Substitutions in a minibinder against a LuxR family regulator

The starting design was a helical minibinder of 63 residues, modelled with its second helix lying against the target, a two-component transcriptional regulator of the LuxR family from Bacteroidia. All structures and binding outcomes described here were computed, not measured.

Target sequence: MNTEVSEKIPIAVADDHSLFRKGLVSLLEDLDFIGEIHEASNGQELLDLLDRADPKPGLVLLDVRMPIMDGVEATERIRAKYPDMKIIILTMQDDENFIVFMIEKGINGYLLKNVEPEELEKALEMLRTRDIYFNERLTDLVVRALHSKGRRPAGIYYDSLFTERELEVIRLICEEYTNAEIADKLNVSKRTVEGHRTMIFEKAGIRNTAGLVLYAVRNGIVKT

Starting binder sequence: SPENRLLVERPLEVMKQTDNLSKLAYLAGLVVFIASREDDPEERAEFERLADEADAEFRRRNQ

Co-folded model of the target and the binder:
């Protein structure tokens, strides 16, 4: 079966660093297969434009660290609402545990911002017709992760999603300390602890303490 | 920082060699992004200056 992909594909780019994003758009404009380019400076702007766009972008280039709504939450929301939309992470984060975490969220590609421009172009070109693009290193990583049977080796931690203070709070929640006890241990107010809990639950995509404990064990934040 | 110096070396090298304006714009944006993450203000300014110098050289060789 010969499949011809001659139509230009609309793309969305979400990154909070305006000069980098504009340079990326300039590079994308040179690619014959790229159509309309939508820009967002955070995950919420991205979701708003995806709701309005017609036709919908076929590809999304998505930074991880963004204000308001980060790339992790944006990935989850896009996957839930637009299951066929292809998500490519473009970031400076190269921690293997975080990469596996994002792959498990259903991304279609993961690229470091410092890859050669030609690799970015190749990945986008491949993703026109394929569901997945990972370079050799990431392919090997995926294979190792599948063989482990678990999400992550015990004790390995995702520090790029949570701040150091948030990690301390997660560990104390998993040890079943109350907000008052956590506040006392960390020498902060209860209001401060509640703020951290709110942010932690939002970042993890969970609704209760039991869910957080399971999340923390599965993602190597705490040991069993 | 040594880590950020390593990260800017290859982009700056490619900027000096490329005749492609779009690649230049992309790589300049990358260097400035890395500079924005640099805590030392002197190194931050140096990375930005190096990107500007590469851009100026590009313009000269592509007159």
């Amino acid at each position: 079966m010969n499949t011809e992909v001659s139509e230009k594909i609309p793309i969305a780019v979400a990154d909070d660093h305006s000069l980098f994003r504009k340079g990326l758009v300039s590079l994308l404009e040179d690619l014959d297969f790229i159509g309309e380019i939508h820009e967002a400076s955070n995950g919420q702007e991205l979701l708003d434009l995806l709701d309005r766009a017609d036709p919908k972008p076929g590809l999304v280039l998505l930074d991880v660290r963004m204000p308001i709504m980060d790339g992790v939450e944006a990935t989850e929301r896009i996957r839930a609402k637009y299951p066929d939309m292809k998500i490519i992470i473009l970031t400076m984060q190269d921690d293997e545990n975080f990469i596996v975490f994002m792959i498990e969220k259903g991304i279609n590609g993961y690229l470091l911002k410092n890859v050669e421009p030609e690799e970015l172009e190749k990945a986008l070109e491949m993703l026109r017709t394929r569901d997945i693009y990972f370079n050799e290193r990431l392919t090997d990583l995926v294979v190792r992760a599948l063989h482990s049977k678990g999400r992550r080796p015990a004790g390995i931690y995702y520090d790029s999603l949570f701040t150091e203070r948030e990690l301390e709070v997660i560990r104390l929640i998993c040890e079943e300390y109350t907000n008052a006890e956590i506040a006392d241990k960390l020498n902060v107010s209860k209001r401060t602890v509640e703020g951290h809990r709110t942010m932690i639950f939002e970042k993890a995509g969970i609704r209760n303490t039991a869910g957080l404990v399971l999340y923390a064990v599965r993602n190597g934040i705490v040991k069993t | 920082s040594p880590e950020n110096r390593l990260l800017v070396e290859r982009p700056l090298e490619v900027m000096k060699q490329t005749d492609n304006l779009s690649k230049l714009a992309y790589l300049a944006g990358l260097v400035v992004f890395i500079a924005s993450r640099e805590d030392d203000p002197e190194e931050r300014a140096e990375f930005e200056r190096l990107a500007d110098e590469a851009d100026a050289e590009f313009r000269r060789r592509n007159q």

At the centre of the interface, binder Y26 sat among target F20, G23, L24, L27, P117 and L120 and hydrogen bonded to the backbone of target K113. Binder L27, L30, V32 and F33 extended this largely nonpolar face, and L7, on the first helix, rested on target M92. Around them, binder S22 hydrogen bonded to target S26 and D30, while binder R10 and K23 formed salt bridges with target E116 and E118, respectively. Each round applied substitutions to the best design so far, called the incumbent, and was judged against it.

Round 1 tried K23Y+A25S+L30E. Besides its salt bridge, binder K23 had leaned on target P117; A25 had grazed target G23 and S26, and L30 had lain against target F20, K113 and N114. Predicted binding was much weaker, and the variant could not be placed reliably. A likely cost was putting a charged glutamate beside target F20, where it would have to shed water.

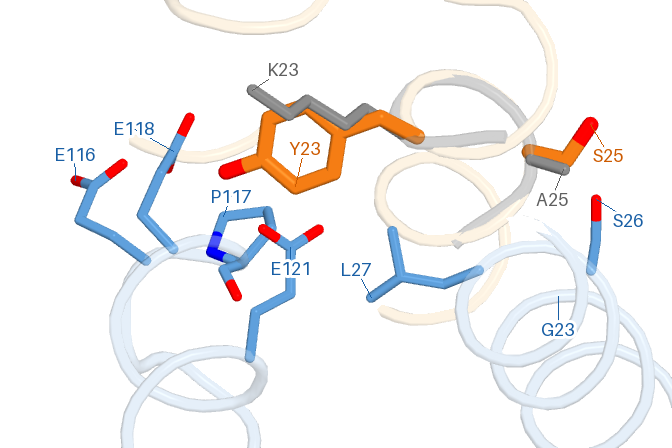
K23Y and A25S near target G23, S26, P117 and E118, with old side chains in gray, new ones in orange and target residues in blue. Dashes in these pictures mark polar contacts in a single prediction; the description keeps to bonds found in a majority of the models.

In round 2, L30N+F33E replaced the same leucine and the phenylalanine that had covered target H17, M92 and K113. The pair was expected to reduce affinity, and no dependable arrangement emerged. Both substitutions made the contact face more polar, probably giving up the benefit of burying hydrophobic surface.

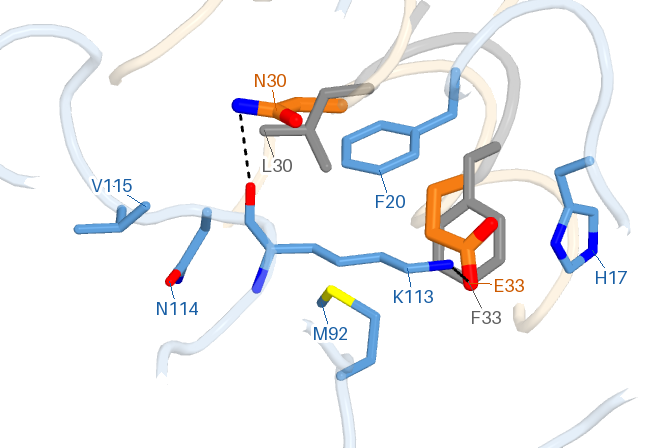
L30N and F33E beside target H17, F20, M92, K113 and N114.

Round 3 introduced S22N+A25N, where the serine had bonded to target S26 and D30 and the alanine had just reached target G23 and S26. Binding was predicted to be far weaker, with the binder's position uncertain. Asparagine can form hydrogen bonds too, but it may have been too large where the binder and target helices approached closely.

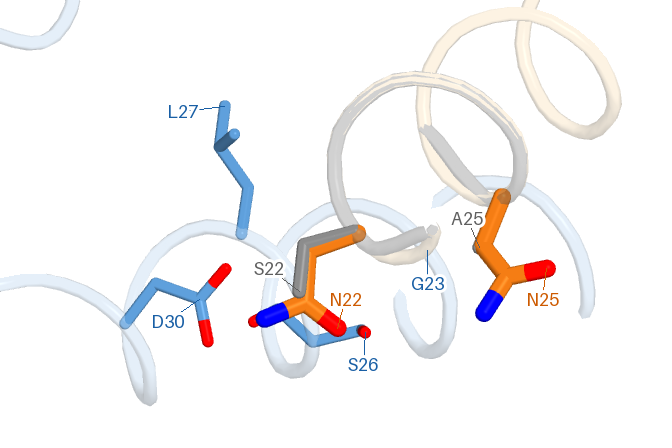
S22N and A25N opposite target G23, S26, L27 and D30.

K23L+F33L, in round 4, altered the lysine paired with target E118 and the ring resting on target H17, M92 and K113. Predicted affinity fell sharply, leaving no trustworthy contacts to inspect. Leucine can neither form a salt bridge nor offer a broad aromatic face, and either loss could have mattered.

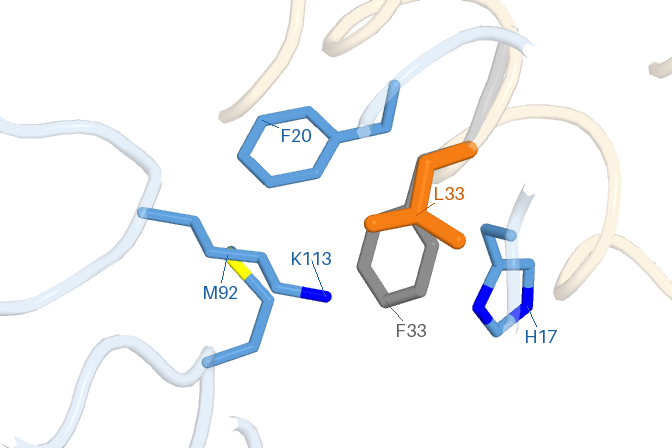
F33L among target H17, F20, M92 and K113.

Round 5 combined N20H+K23Y+L30K. Binder N20, in a loop, had brushed target D30, while K23 had met target P117 and E118, and L30 had met target F20, K113 and N114. Modelled binding was much weaker, and the complex was poorly defined. Lysine at position 30 plausibly brought unwelcome positive charge near target K113, on top of the lost salt bridge at position 23.

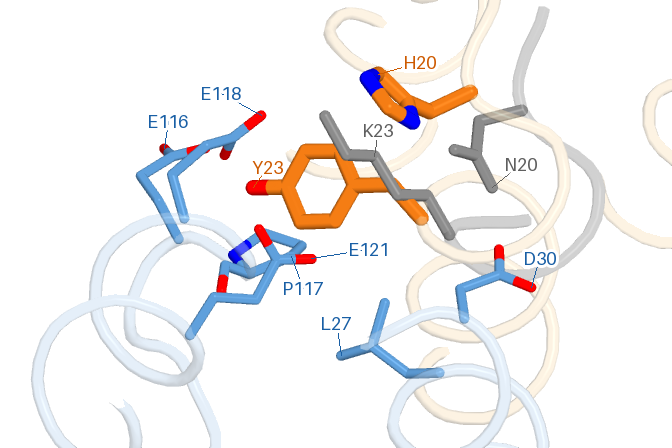
N20H and K23Y with target L27, D30, P117 and E118.

Round 6 tested N20M+S36P+R37L. Binder N20 and S36 had made only glancing contact with target D30 and H17, respectively, and R37 had no lasting partner. The combination was expected to reduce affinity greatly and gave no credible bound model. Proline lacks the backbone hydrogen that a helix uses for bonding, so S36P may have distorted the end of the binding helix.

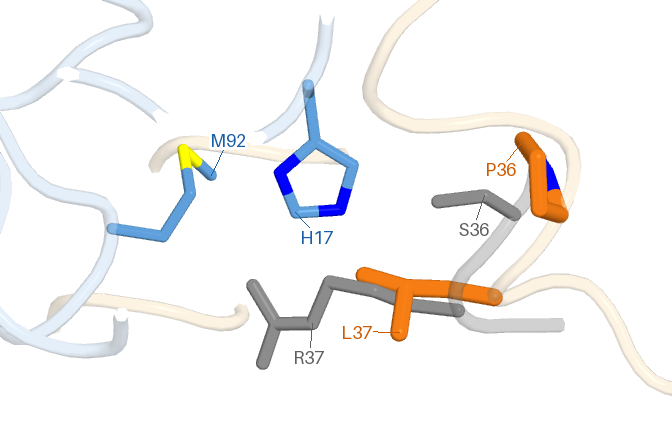
S36P and R37L near target H17 and M92.

Round 9's numbering aside, the starting design was still the incumbent for round 7, which applied Y26R+L30F+R37E. These changed the tyrosine in the target's hydrophobic patch, the leucine beside target F20 and the unpartnered arginine. Predicted binding was far weaker, with no settled placement. Burying arginine among nonpolar residues was a probable penalty, although the larger ring at position 30 could also have crowded the interface.

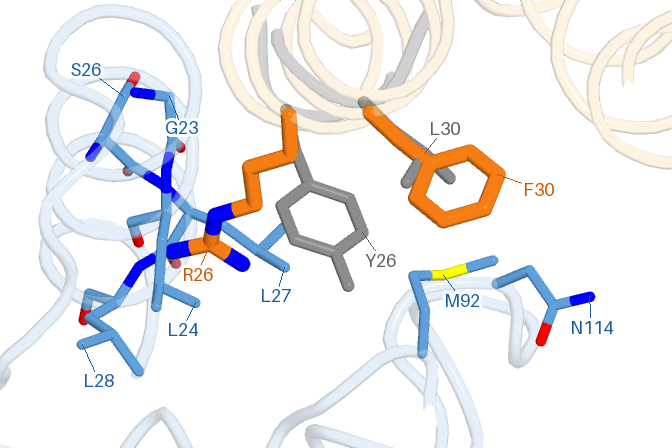
Y26R and L30F with target G23, L24, L27, M92 and N114.

In round 8 the substitutions were V14M+Y26L+R37K. Binder V14 had skimmed target E116, Y26 had filled the space between target F20, L24 and P117, and R37 had stayed clear of the target. Computed affinity dropped steeply, and the binding geometry was unresolved. Leucine kept position 26 hydrophobic, suggesting that shape mattered as well, though the accompanying changes prevented a firm conclusion.

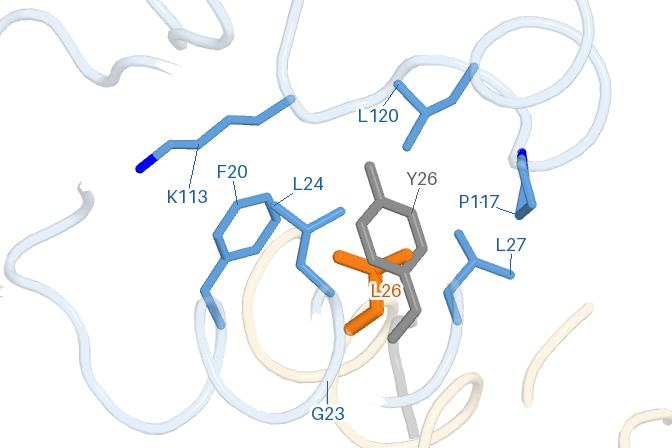
Y26L surrounded by target F20, G23, L24, L27, K113, P117 and L120.

Round 9 brought N20S+V32A+R37M. Binder N20 had lightly touched target D30, V32 had rested on target L19, and R37 had no regular contact. Predicted binding was stronger, and all three substitutions passed into the new incumbent. Binder A32 still touched target L19, and its backbone now hydrogen bonded to target H17. Binder S20 and M37 remained as peripheral as their predecessors, while S22 lost its hydrogen bonds to target S26. The smaller alanine may have let the helix settle toward target H17, but its contribution was not tested alone.

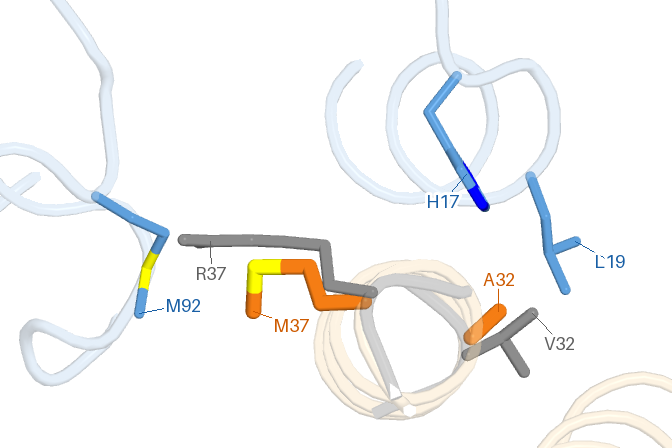
V32A and R37M near target H17, L19 and M92.

Round 10 made K23E+Y26K+F33R, replacing the partner of target E118 and the rings that had lain against target F20 and M92. This was expected to reduce affinity severely, and the model found no convincing fit. Glutamate would probably repel target E118, while the flexible, charged lysine and arginine seemed poor substitutes for aromatic packing.

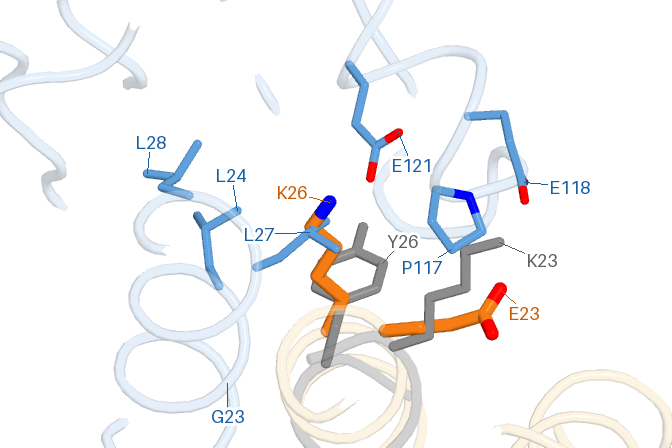
K23E and Y26K beside target G23, L24, L27, P117 and E118.

R10W+Y26K+F33R followed in round 11, changing those same rings along with the arginine that had bridged to target E116. The predicted interaction was much weaker, and its contacts could not be assigned. As in the previous round, a salt bridge disappeared while charge entered the hydrophobic face, and both may have contributed.

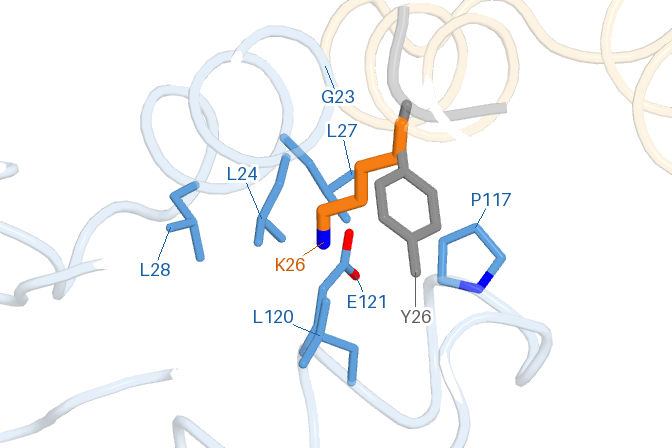
Y26K with target G23, L24, L27, P117 and L120.

Round 12 examined A32R+S36K. Binder A32 had touched target L19 and bonded through its backbone to target H17, which binder S36 had only grazed. Expected affinity was far lower, with no reliable docking. Two long, positive side chains probably did not fit a stretch where short ones had allowed a close approach.

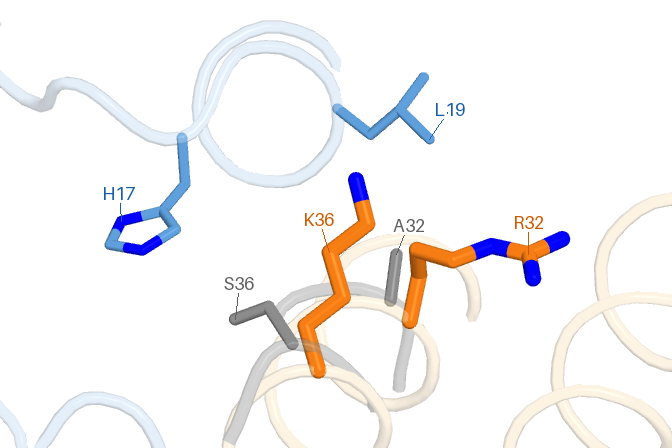
A32R and S36K next to target H17 and L19.

Round 13 tried Y26F+L27F+M37R. Binder Y26 had occupied the hydrophobic patch and bonded to the backbone of target K113; binder L27 by then only brushed target P117, and M37 had no steady partner. Predicted binding was much stronger, and this variant became the incumbent.

Binder F26 kept the packing against target F20, G23, L24, L27 and P117, though it lost the hydrogen bond and the contact with target L120. Binder F27 now lay against target P117. A buried hydroxyl does not always repay the cost of leaving water, and aromatic rings sit well on proline, so either phenylalanine could have helped. The restored binder R37 came near target R65, and binder R59 near target K22; these like-charge pairings did not explain the gain.

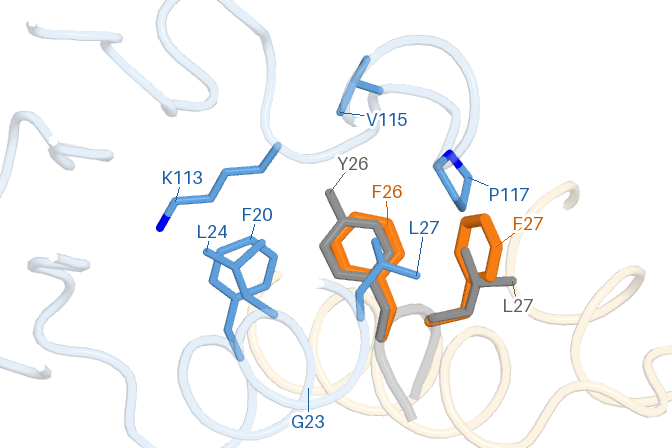
Y26F and L27F among target F20, G23, L24, L27, K113 and P117.

Round 14 applied S22N+F26W+G29V. Binder S22 had touched target L27 and bonded to target D30, F26 had filled the central patch, and G29 had faint contact with target H17, L19 and F20. Modelled affinity declined greatly, and no bound orientation was secure. Every substitution added bulk to a close-fitting face, making crowding a reasonable explanation.

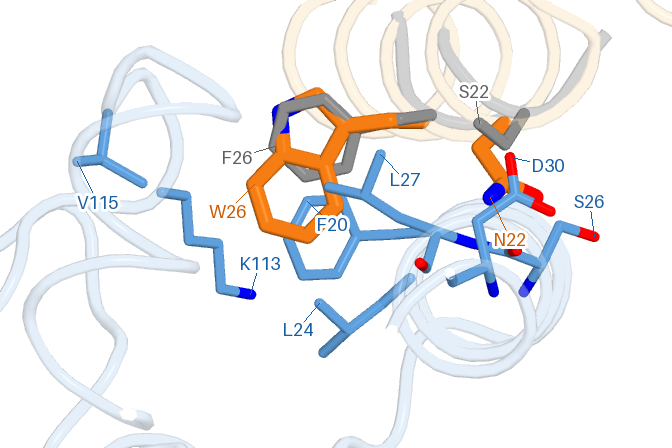
S22N and F26W with target F20, L24, S26, L27 and D30.

In round 15, S22N+F26M again changed the serine bonded to target D30 and the ring between target F20 and P117. Binding was predicted to be far weaker, without a well-defined complex. Flexible methionine may have filled the patch less well than a flat ring. However, S22N had also appeared in two earlier losses and could have been responsible itself.

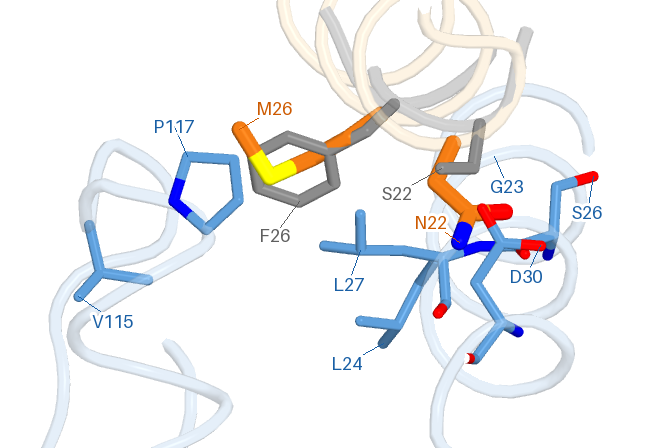
S22N and F26M near target G23, L24, S26, L27, D30 and P117.

Round 16 paired L21P+F27Y. Binder L21 had made no consistent contact, and F27 had rested on target P117. The pair was expected to enhance affinity, and both substitutions joined the incumbent. Binder Y27 retained the proline contact and added a hydrogen bond to target E116, while binder S22 shifted its packing from target D30 to S26, keeping its bond to D30. The hydroxyl probably helped because a carboxylate lay within reach. Proline may also have suited position 21, at the start of the helix, where its missing backbone hydrogen costs little.

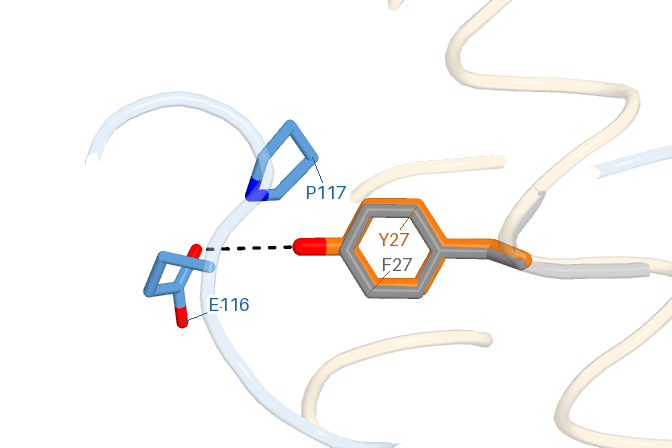
F27Y beside target E116 and P117.

Round 17 tested R10K+F26L+A32T. Binder R10 had paired with target E116, F26 had sat in the hydrophobic patch, and A32 had met target H17 and L19. Predicted binding was much weaker, and the new contacts were indeterminate. Lysine has a shorter reach than arginine, leucine lacks a ring, and threonine branches close to the backbone, so each might have disturbed the fit.

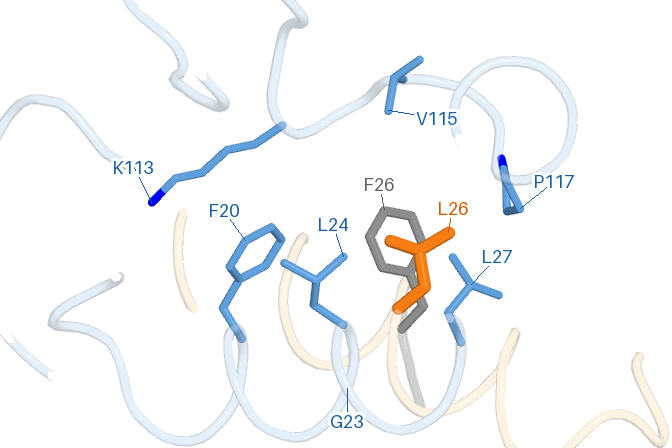
F26L among target F20, G23, L24, L27 and P117.

Round 18 introduced R10F+S22N+L30E, where the arginine had bridged to target E116, the serine had bonded to target D30, and the leucine had covered target F20, K113 and N114. The set was expected to reduce affinity markedly, and the binder could not be positioned with confidence. Losing a salt bridge while adding charge to a nonpolar contact was a likely cause, perhaps compounded by the larger residue at position 22.

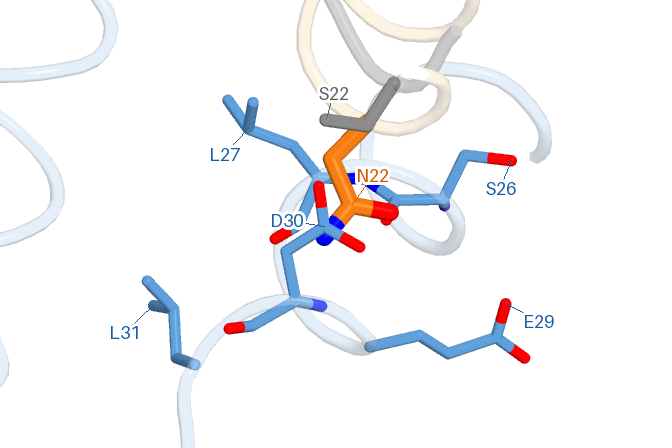
S22N near target S26, L27, E29, D30 and L31.

The best design overall was the incumbent from round 16, with far stronger predicted binding than the start. It carried N20S+L21P+Y26F+L27Y+V32A, position 37 having returned to arginine.

Final binder sequence: SPENRLLVERPLEVMKQTDSPSKLAFYAGLVAFIASREDDPEERAEFERLADEADAEFRRRNQ

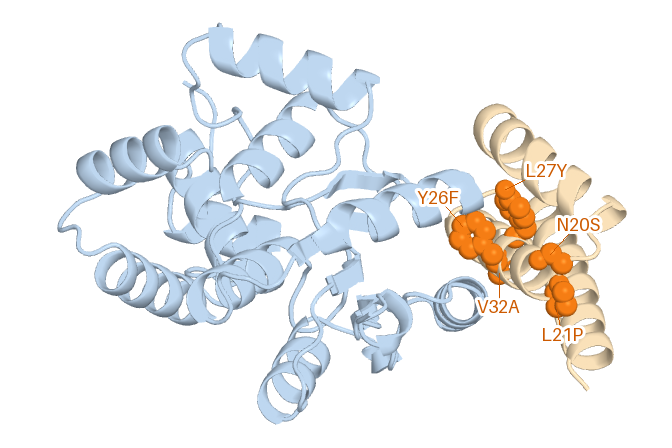
The final complex, with the target in pale blue, the binder in pale orange and side chains that differ from the start as orange spheres.

Because substitutions always came in groups, the preferences at single positions remained inferences. The predictions favored a helix with a hydrophobic centre: phenylalanine at binder position 26 against target F20, G23, L24, L27 and P117, supported by binder L30 beside target F20 and by binder F33 and L7 on target M92. At binder position 27 they favored an aromatic ring on target P117, especially a tyrosine able to reach target E116. Small residues suited the close approaches, with binder S22 bonding to target D30, and binder G29 and A32 lying near target H17 and L19. Positive side chains at binder positions 10 and 23 complemented target E116 and E118.

The predictions disfavored variants that put charged or strongly polar residues at binder positions 26, 30 or 33, exchanged the ring at 26 for leucine, methionine or tryptophan, added bulk at 22, 25, 29 or 32, removed the flanking salt bridges, or placed proline late in the binding helix.